Nanobody edits against a Lachnospiraceae DNA-packaging protein

How can a binder cover a surface that is part oily and part charged? This site on a DNA-packaging protein from Lachnospiraceae mixes leucines and aromatic rings with acidic, basic and polar side chains, mostly on helices. A nanobody has to shield the nonpolar atoms from water without stranding the polar ones.

Target sequence: MDGRIIERLKKRVGTRNDEEINELAMSCVRELENTGVYGDPATDALYYQAMVLYCKANFGYDENTERFQTAFEKLRDSMALSGDYAKEKKNGNGGTDLGENL

Starting nanobody: QVQLQESGGGLVQAGGSLRLSCAASGSSFSSAVFGWYRQAPGKQREFVAISYGDKTLYAGSVKGRFTISRDNAKNTVYLQMNSLEPEDTAVYYCNVIEPDGEYWGQGTQVTVSA

In silico complex, binder last:
């Protein structure tokens, strides 16, 4: 994870623990990708905000963890349903264009 | 402490337009995530639109027809709904995510007749 993102996350979460925040950020990326949400926290503020909610929900010292988890899940699902966070295709269409060129 | 009040719902013919408003009080408005959700009878509440900073998101079914916007001076979020269809009939809810939690409005009914 980009060190500038880790420093921003640490400030938002209220910790100095680089290692734990980096692990949570990576876990957040995996959770988002499992629902079809792909993005970059350095360039997408909403993606970054989802990561903040995830880190707050899973950093074990916050008494409001369930509140943050609920907000994260709703935001994640909304991002997935928007279609704006889908994985970029490297091999687009394999067959349809061939039919037209024959 | 955040209170949301929706308005602007009503009855409209298919193809028509409505503008919903959501007045927010007690919010750190400029730093909050605002959203519109809707719930039709017998269905689950569904995502419609989200605004955060300069970022906006839309559900696929409303892209190109609906526009979320905000007026920071009035602490108000809008949903402009154009080319309305009967399938858009629902109670529309305003939602906000603040650093301290999530808040919902009471909802406003939108009914689109054929």
């Amino acid at each position: 994870m980009d060190g500038r993102i880790i420093e921003r996350l640490k400030k938002r979460v209220g910790t100095r623990n680089d290692e734990e925040i980096n692990e949570l950020a990576m876990s957040c990326v995996r959770e988002l990708e499992n629902t079809g949400v792909y993005g970059d926290p350095a360039t997408d503020a909403l993606y970054y905000q989802a990561m903040v909610l995830y880190c707050k929900a899973n950093f074990g010292y916050d008494e409001n963890t369930e509140r943050f988890q609920t907000a994260f899940e709703k935001l994640r699902d909304s991002m997935a349903l928007s279609g704006d966070y889908a994985k970029e295709k490297k091999n687009g269409n394999g067959g349809t264009d061939l039919g037209e060129n024959l | 402490q955040v209170q949301l009040q929706e308005s602007g719902g009503g009855l409209v013919q298919a193809g028509g337009s409505l503008r919903l408003s959501c007045a927010a009080s007690g919010s750190s408005f400029s730093s909050a995530v605002f959203g519109w959700y809707r719930q039709a009878p017998g269905k689950q509440r569904e995502f419609v639109a989200i605004s955060y900073g300069d970022k906006t998101l839309y559900a696929g079914s409303v892209k190109g027809r609906f526009t979320i916007s905000r007026d920071n001076a009035k602490n108000t979020v809008y949903l402009q709904m154009n080319s309305l269809e009967p399938e858009d009939t629902a109670v529309y809810y305003c939602n906000v995510i603040e650093p301290d939690g999530e808040y919902w409005g009471q909802g406003t009914q939108v009914t689109v007749s054929a």

All structures and outcomes here come from computation, and none was measured in an experiment. Residues are numbered sequentially along each chain, without an antibody numbering scheme. Every edit is in the nanobody, and each mutant is made from and compared with the running best, initially the starting design.

1. What does L57I do in CDR2? It gives a better predicted binder and becomes the running best. Leu57 lies against the target's Leu46, Met79, Ser82, Asp84 and Tyr85. Ile57 gives up the last two and reaches Ser78, while the binder's Ile50 gains the target's Leu46 and Leu75. Branching nearer the backbone may suit this largely nonpolar patch.

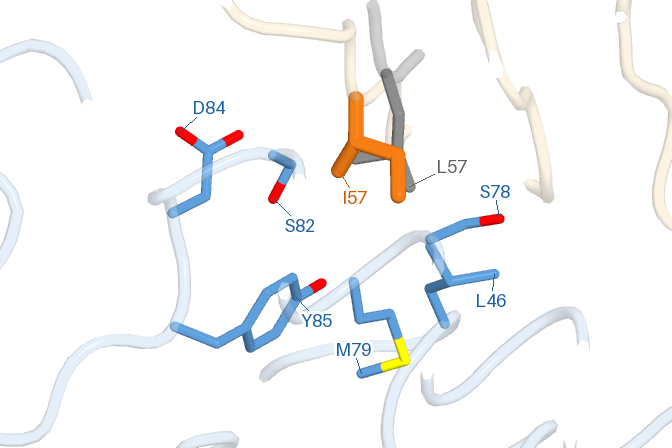
L57I near the target's Leu46, Ser78, Met79 and Ser82, with the old side chain gray, the new one orange and target residues blue. Dashes in these pictures mark polar contacts in a single prediction; some don't hold up in repeat predictions, and the text doesn't count them.

2. How does F34V+K55R+D100P fare? It is a predicted gain, and all three edits carry forward. In CDR2, Arg55 keeps lysine's salt bridge to the target's Asp44, adds one to Asp84 and hydrogen-bonds to Tyr85, as its broad guanidinium group allows. In CDR3, Pro100 trades aspartate's backbone hydrogen bond to the target's Arg67 for packing against Asn64, Arg67 and Phe68, and neighboring Pro99 gains the target's Leu53. Position 34 in CDR1 has no steady contact either way. The credit cannot be divided among the edits.

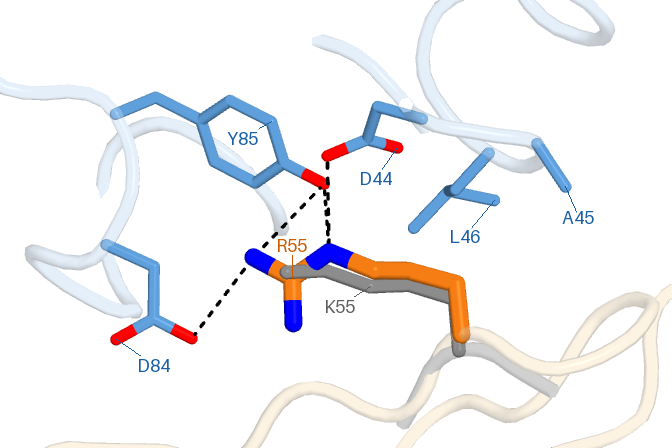
K55R beside the target's Asp44, Leu46, Asp84 and Tyr85.

3. What follows from I97L in CDR3? The mutant scores far below the running best. Ile97 rests on the target's Ala71 and Lys74, whereas the leucine version cannot be placed reliably on the target. The two residues are isomers, so shape probably matters here, either for the fit or for the conformation of the loop.

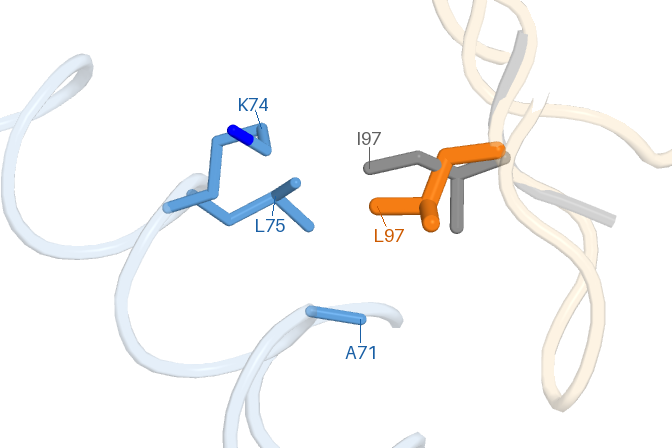
I97L overlaid on the earlier design's pose, near the target's Ala71, Lys74 and Leu75.

4. How does T56H+I97A+P100K compare? It is a much poorer predicted binder, with no dependable binding geometry. Thr56 in CDR2 only grazes the target's Asp84, but Ile97 and Pro100 both press against its helical surface. Alanine removes nonpolar bulk, and lysine would bring positive charge near the target's Arg67. Either could contribute to the loss.

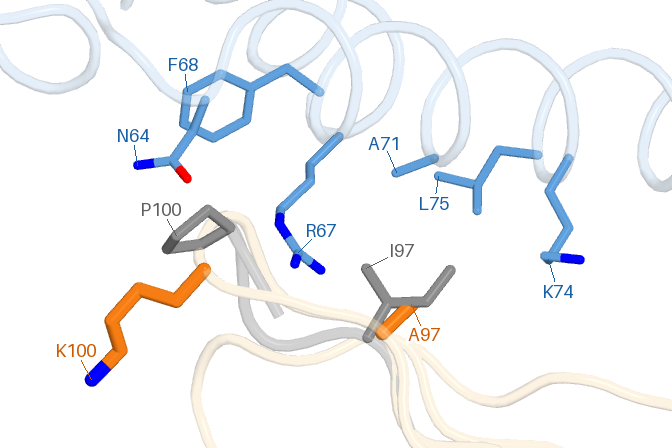
I97A and P100K overlaid on the earlier design's pose, near the target's Asn64, Arg67, Phe68 and Ala71.

5. What happens with Y52T+I57L+E102Y? A large predicted loss results, and the complex is too uncertain to read. Tyr52 in CDR2 normally covers the target's Ala45, Leu46 and Gln49 and hydrogen-bonds to Gln49, while Glu102 in CDR3 pairs with its Lys74. Threonine lacks the reach of the first and tyrosine the charge of the second. The mutant also undoes the favorable L57I edit.

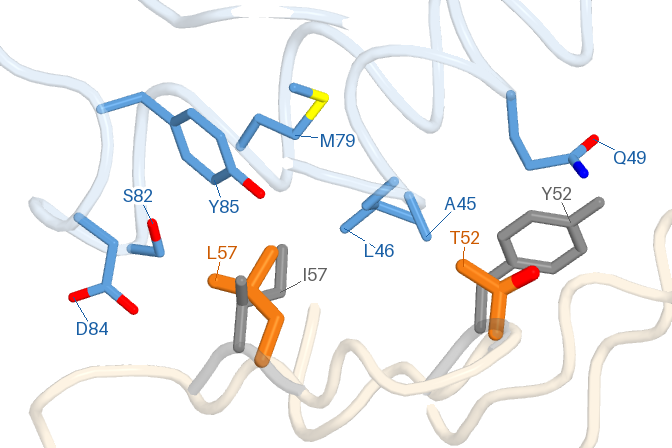
I57L and Y52T among the target's Ala45, Leu46, Gln49, Met79 and Ser82.

6. Where does Y52I+G53T+E102G stand? It scores far below the running best. Ile52 still touches the target's Ala45, Leu46 and Gln49 but has no hydroxyl for the hydrogen bond. Thr53, like glycine, only brushes the target's Ala45, and Gly102 forfeits the Lys74 salt bridge. The binder's Pro100 also loses Phe68. The missing polar bonds are plausible causes, though neither is tested alone.

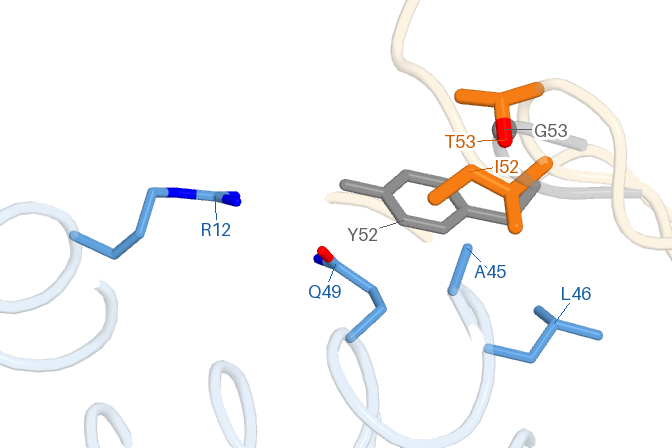
Y52I and G53T near the target's Ala45, Leu46 and Gln49.

7. What is the effect of V33I in CDR1? Predicted binding is about the same, and the edit is not kept. Val33 contacts the target's Leu75, while the slightly longer Ile33 contacts Gln49 instead. Exchanging one contact for another seems to bring no net benefit.

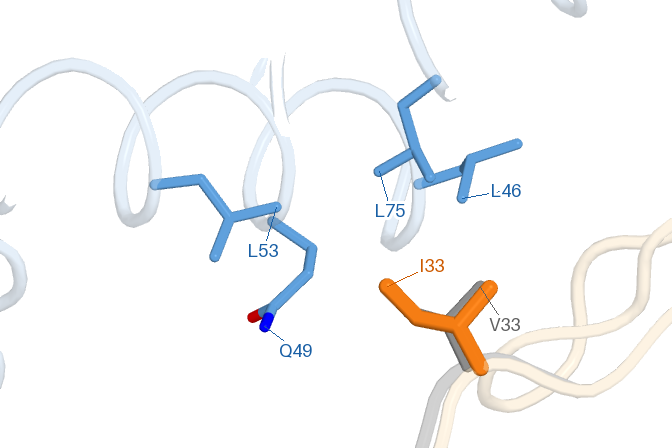
V33I with the target's Leu46, Gln49, Leu53 and Leu75.

8. What does G53L do in CDR2? It scores level with the running best, which stays in place. Glycine scarcely reaches the target's Ala45, and leucine settles against it. There is evidently room for a side chain, but covering a small alanine may add little.

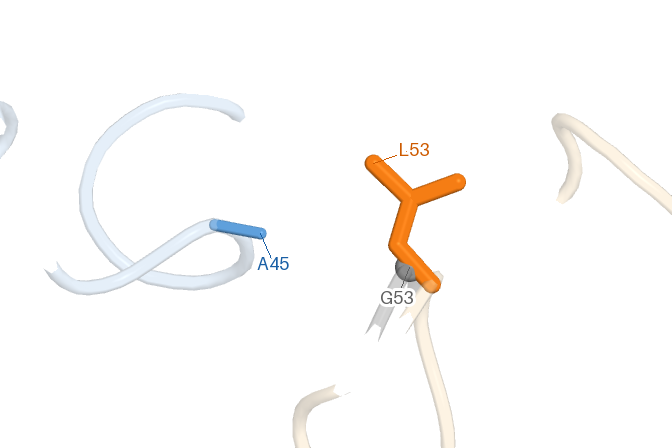
G53L next to the target's Ala45.

9. How does G53M+I57T+P99A perform? It is expected to reduce affinity sharply. Met53 leans on the target's Ala45. Thr57 hydrogen-bonds to the target's Ser82 and Asp84 but abandons Leu46, Ser78, Met79 and Tyr85, and the binder's Arg55 loses its Asp84 salt bridge. In CDR3, Ala99 keeps the target's Phe68 but loses its Leu53. The new hydrogen bonds apparently cannot make up for what the combination removes.

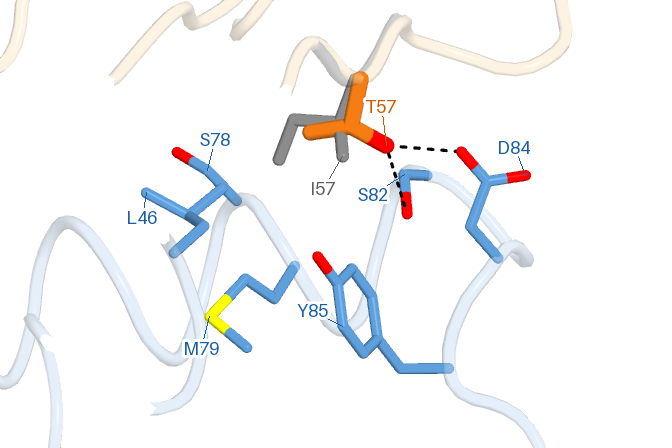
I57T among the target's Leu46, Met79, Ser82, Asp84 and Tyr85.

10. What comes of G53P+R55N+E102M? This is a far poorer predicted binder, and its position on the target is unresolved. Neutral Asn55 and Met102 cannot reproduce the salt bridges to the target's Asp44, Asp84 and Lys74. Proline at 53 could also strain the CDR2 turn, so lost charge is only one possible explanation.

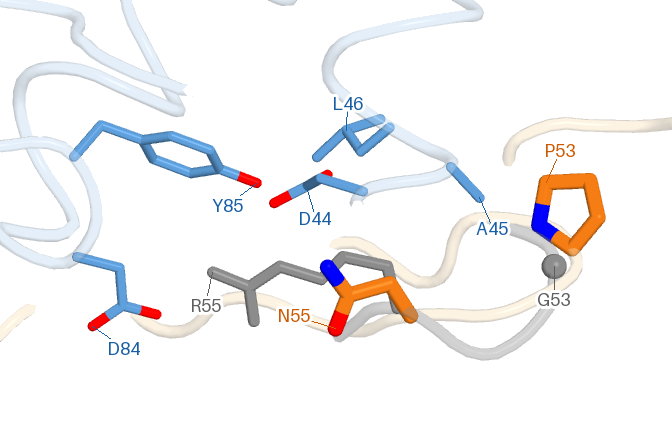
R55N and G53P overlaid on the earlier design's pose, near the target's Asp44, Ala45, Asp84 and Tyr85.

11. How does R55G+I57L+Y58F score? It falls far below the running best and yields no trustworthy complex. Tyr58 in CDR2 has only a glancing contact with the target's Ser82. Removing the Arg55 side chain, which engages the target's Asp44, Leu46, Asp84 and Tyr85, is a likelier cause, perhaps compounded by the return to Leu57.

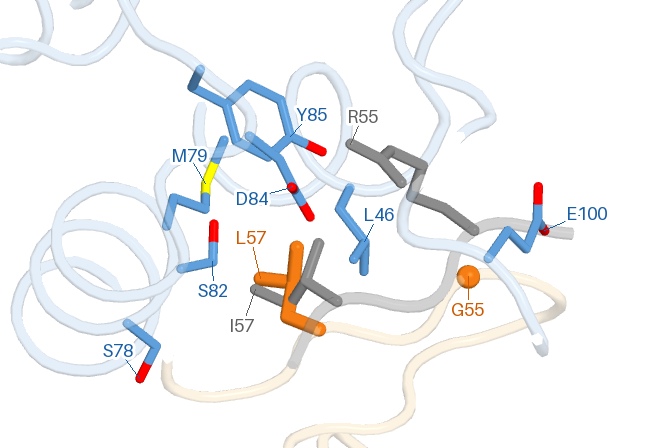
I57L and R55G near the target's Leu46, Met79, Ser82, Asp84 and Tyr85.

12. What does R55L+I97Y+E102S bring? The predicted loss is large, with no reliable placement. Leu55 offers no charge to the target's aspartates, and Ser102 none to its Lys74. Tyr97 puts a bulky ring where even leucine is poorly tolerated. Any of these could account for the result.

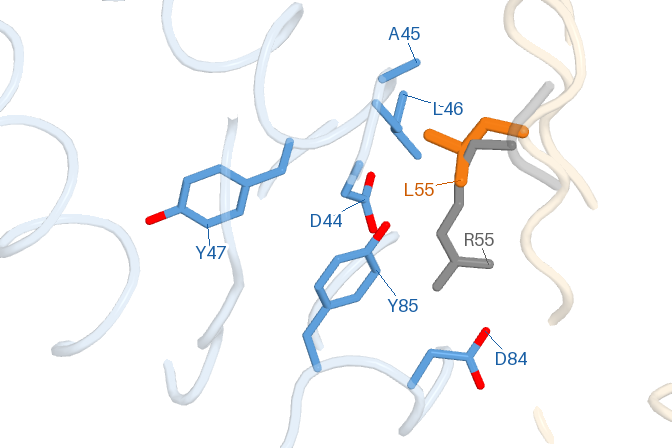
R55L overlaid on the earlier design's pose, beside the target's Asp44, Leu46, Asp84 and Tyr85.

13. What is the result of P100I in CDR3? The mutant is a poorer predicted binder. Proline nestles against the target's Asn64, Arg67 and Phe68, but isoleucine only skims Arg67. The binder's Pro99 also loses the target's Leu53 and Phe68. Nonpolar character alone seems insufficient, and proline's ring may hold the loop in a useful shape.

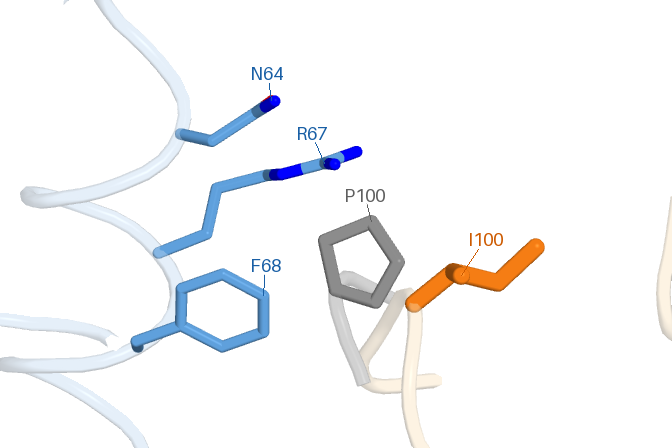
P100I near the target's Asn64, Arg67 and Phe68.

14. How does Y52D+R55T+I57V turn out? It is expected to reduce affinity greatly, and no convincing complex emerges. All three CDR2 side chains around the target's Leu46 become smaller. The edits also add a negative charge and remove a positive one near its Asp44 and Asp84, so packing and electrostatics may both suffer.

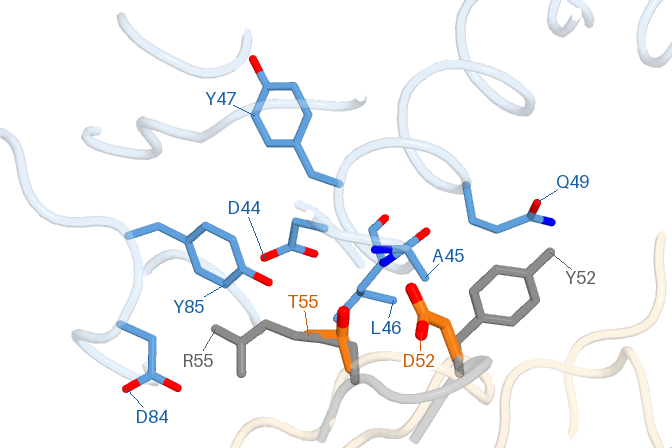
Y52D and R55T overlaid on the earlier design's pose, near the target's Asp44, Leu46, Gln49 and Asp84.

15. What about P100A? It scores below the running best. Ala100 makes a backbone hydrogen bond to the target's Arg67, as the original aspartate does, but lacks proline's packing against Asn64, Arg67 and Phe68. The binder's Pro99 again loses the target's Leu53 and Phe68. With both a small and a bulky replacement falling short, proline's geometry looks important.

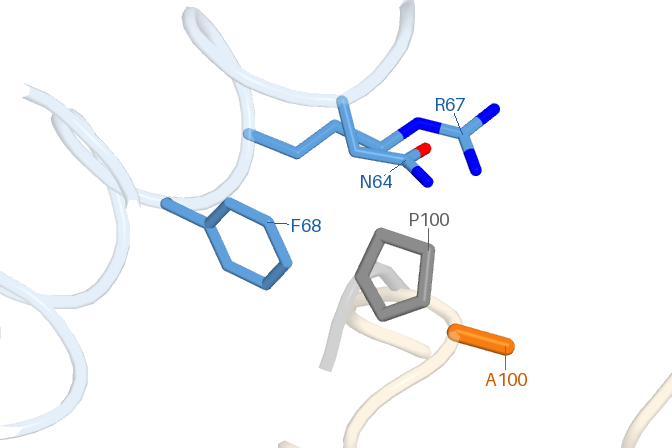
P100A near the target's Asn64, Arg67 and Phe68.

16. What does A32Y+V33I+G101Y do? It is expected to enhance affinity and becomes the running best. In CDR3, Tyr101 lies against the target's Arg67, where glycine has no steady contact, and aromatic rings generally pair well with arginine. Ile33 now spans the target's Gln49 and Leu75, although the binder's Pro99 loses Phe68. Position 32 in CDR1 makes no steady contact before or after. Since V33I alone is neutral, the gain probably needs one or both tyrosines.

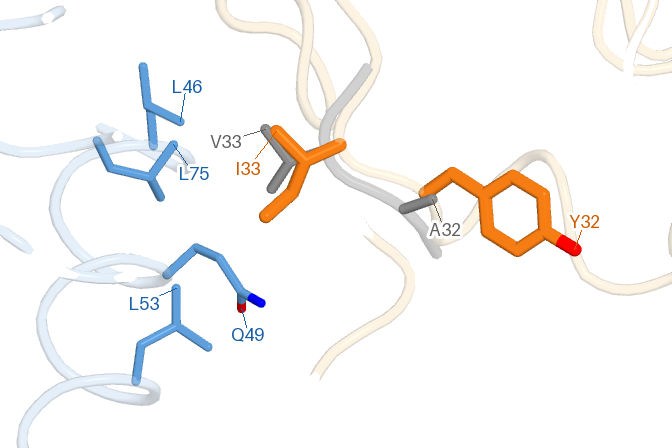
V33I and A32Y with the target's Leu46, Gln49, Leu53 and Leu75.

17. How does I50Y fare in CDR2? Predicted binding is essentially unchanged, so Ile50 stays. Isoleucine touches the target's Leu46, while tyrosine reaches Leu75 and Ser78 instead. The binder's Tyr37 and Ile97 gain contacts with the target's Lys74, but framework Phe47 loses Ser82. These shifts appear to cancel out.

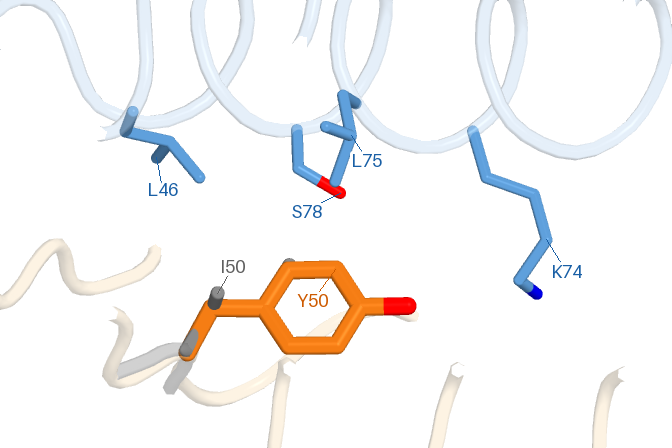
I50Y among the target's Leu46, Lys74, Leu75 and Ser78.

18. What happens with I33M+I50N+I57R? It is a much poorer predicted binder, whose docking remains uncertain. The three isoleucines together cover the target's Leu46, Leu75 and Met79. Methionine stays nonpolar, but asparagine and arginine would put polar groups against this oily surface, probably at a cost in lost hydration. No single edit can be blamed.

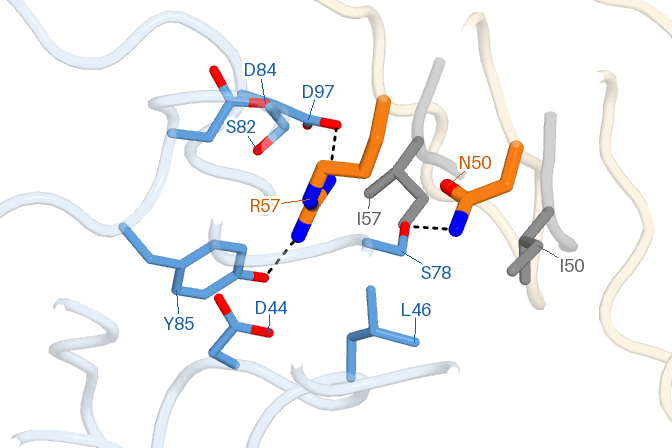
I57R and I50N near the target's Leu46, Ser78, Ser82, Asp84 and Tyr85.

19. What is the effect of D54L in CDR2? The mutant scores about even with the running best and is not adopted. Asp54 only grazes the target's Ala45, and Leu54 has no steady contact. The binder's Ile97 gains the target's Lys74 without evident benefit. Position 54 probably sits too far toward the rim to matter much.

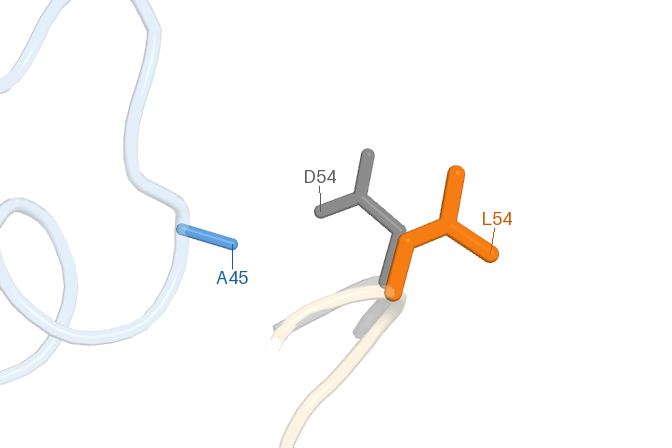
D54L near the target's Ala45.

The best design overall is mutant 16, which carries A32Y+V33I+F34V+K55R+L57I+D100P+G101Y. It scores far above the starting nanobody, and its interface is predicted with confidence.

Final sequence: QVQLQESGGGLVQAGGSLRLSCAASGSSFSSYIVGWYRQAPGKQREFVAISYGDRTIYAGSVKGRFTISRDNAKNTVYLQMNSLEPEDTAVYYCNVIEPPYEYWGQGTQVTVSA

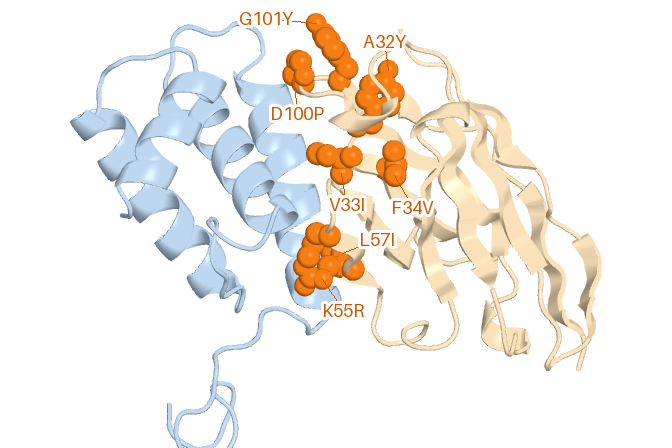
The whole final complex, with the target pale blue, the nanobody pale orange and side chains that differ from the start as orange spheres.

The predictions favor a closely fitted nonpolar center with complementary charges around it. The binder's Ile33, Ile50 and Ile57 cover the target's Leu75, Leu46 and Met79, while Tyr52 supplies both a ring and a hydrogen bond to Gln49. In CDR3, the favored residues are Ile97 against the target's Ala71, Pro99 against Leu53, Pro100 against Asn64, Arg67 and Phe68, and Tyr101 against Arg67. Single edits give the firmest support to isoleucine at 57 and 97 and proline at 100.

At the edges, the models favor Arg55 facing the target's Asp44 and Asp84, and Glu102 facing Lys74, although these two positions and Tyr52 are only ever changed alongside others. The framework, never edited, also takes part: Tyr37 meets the target's Lys74, Phe47 covers Ser78, Leu81 and Ser82, and Lys63 pairs with Asp84.

The predictions argue against leucine at 57 or 97, replacing Pro100, and combinations that strip away the salt bridges or put polar groups in the nonpolar center. Tyrosine at 50 and leucine at 53 or 54 are tolerated but bring no predicted gain.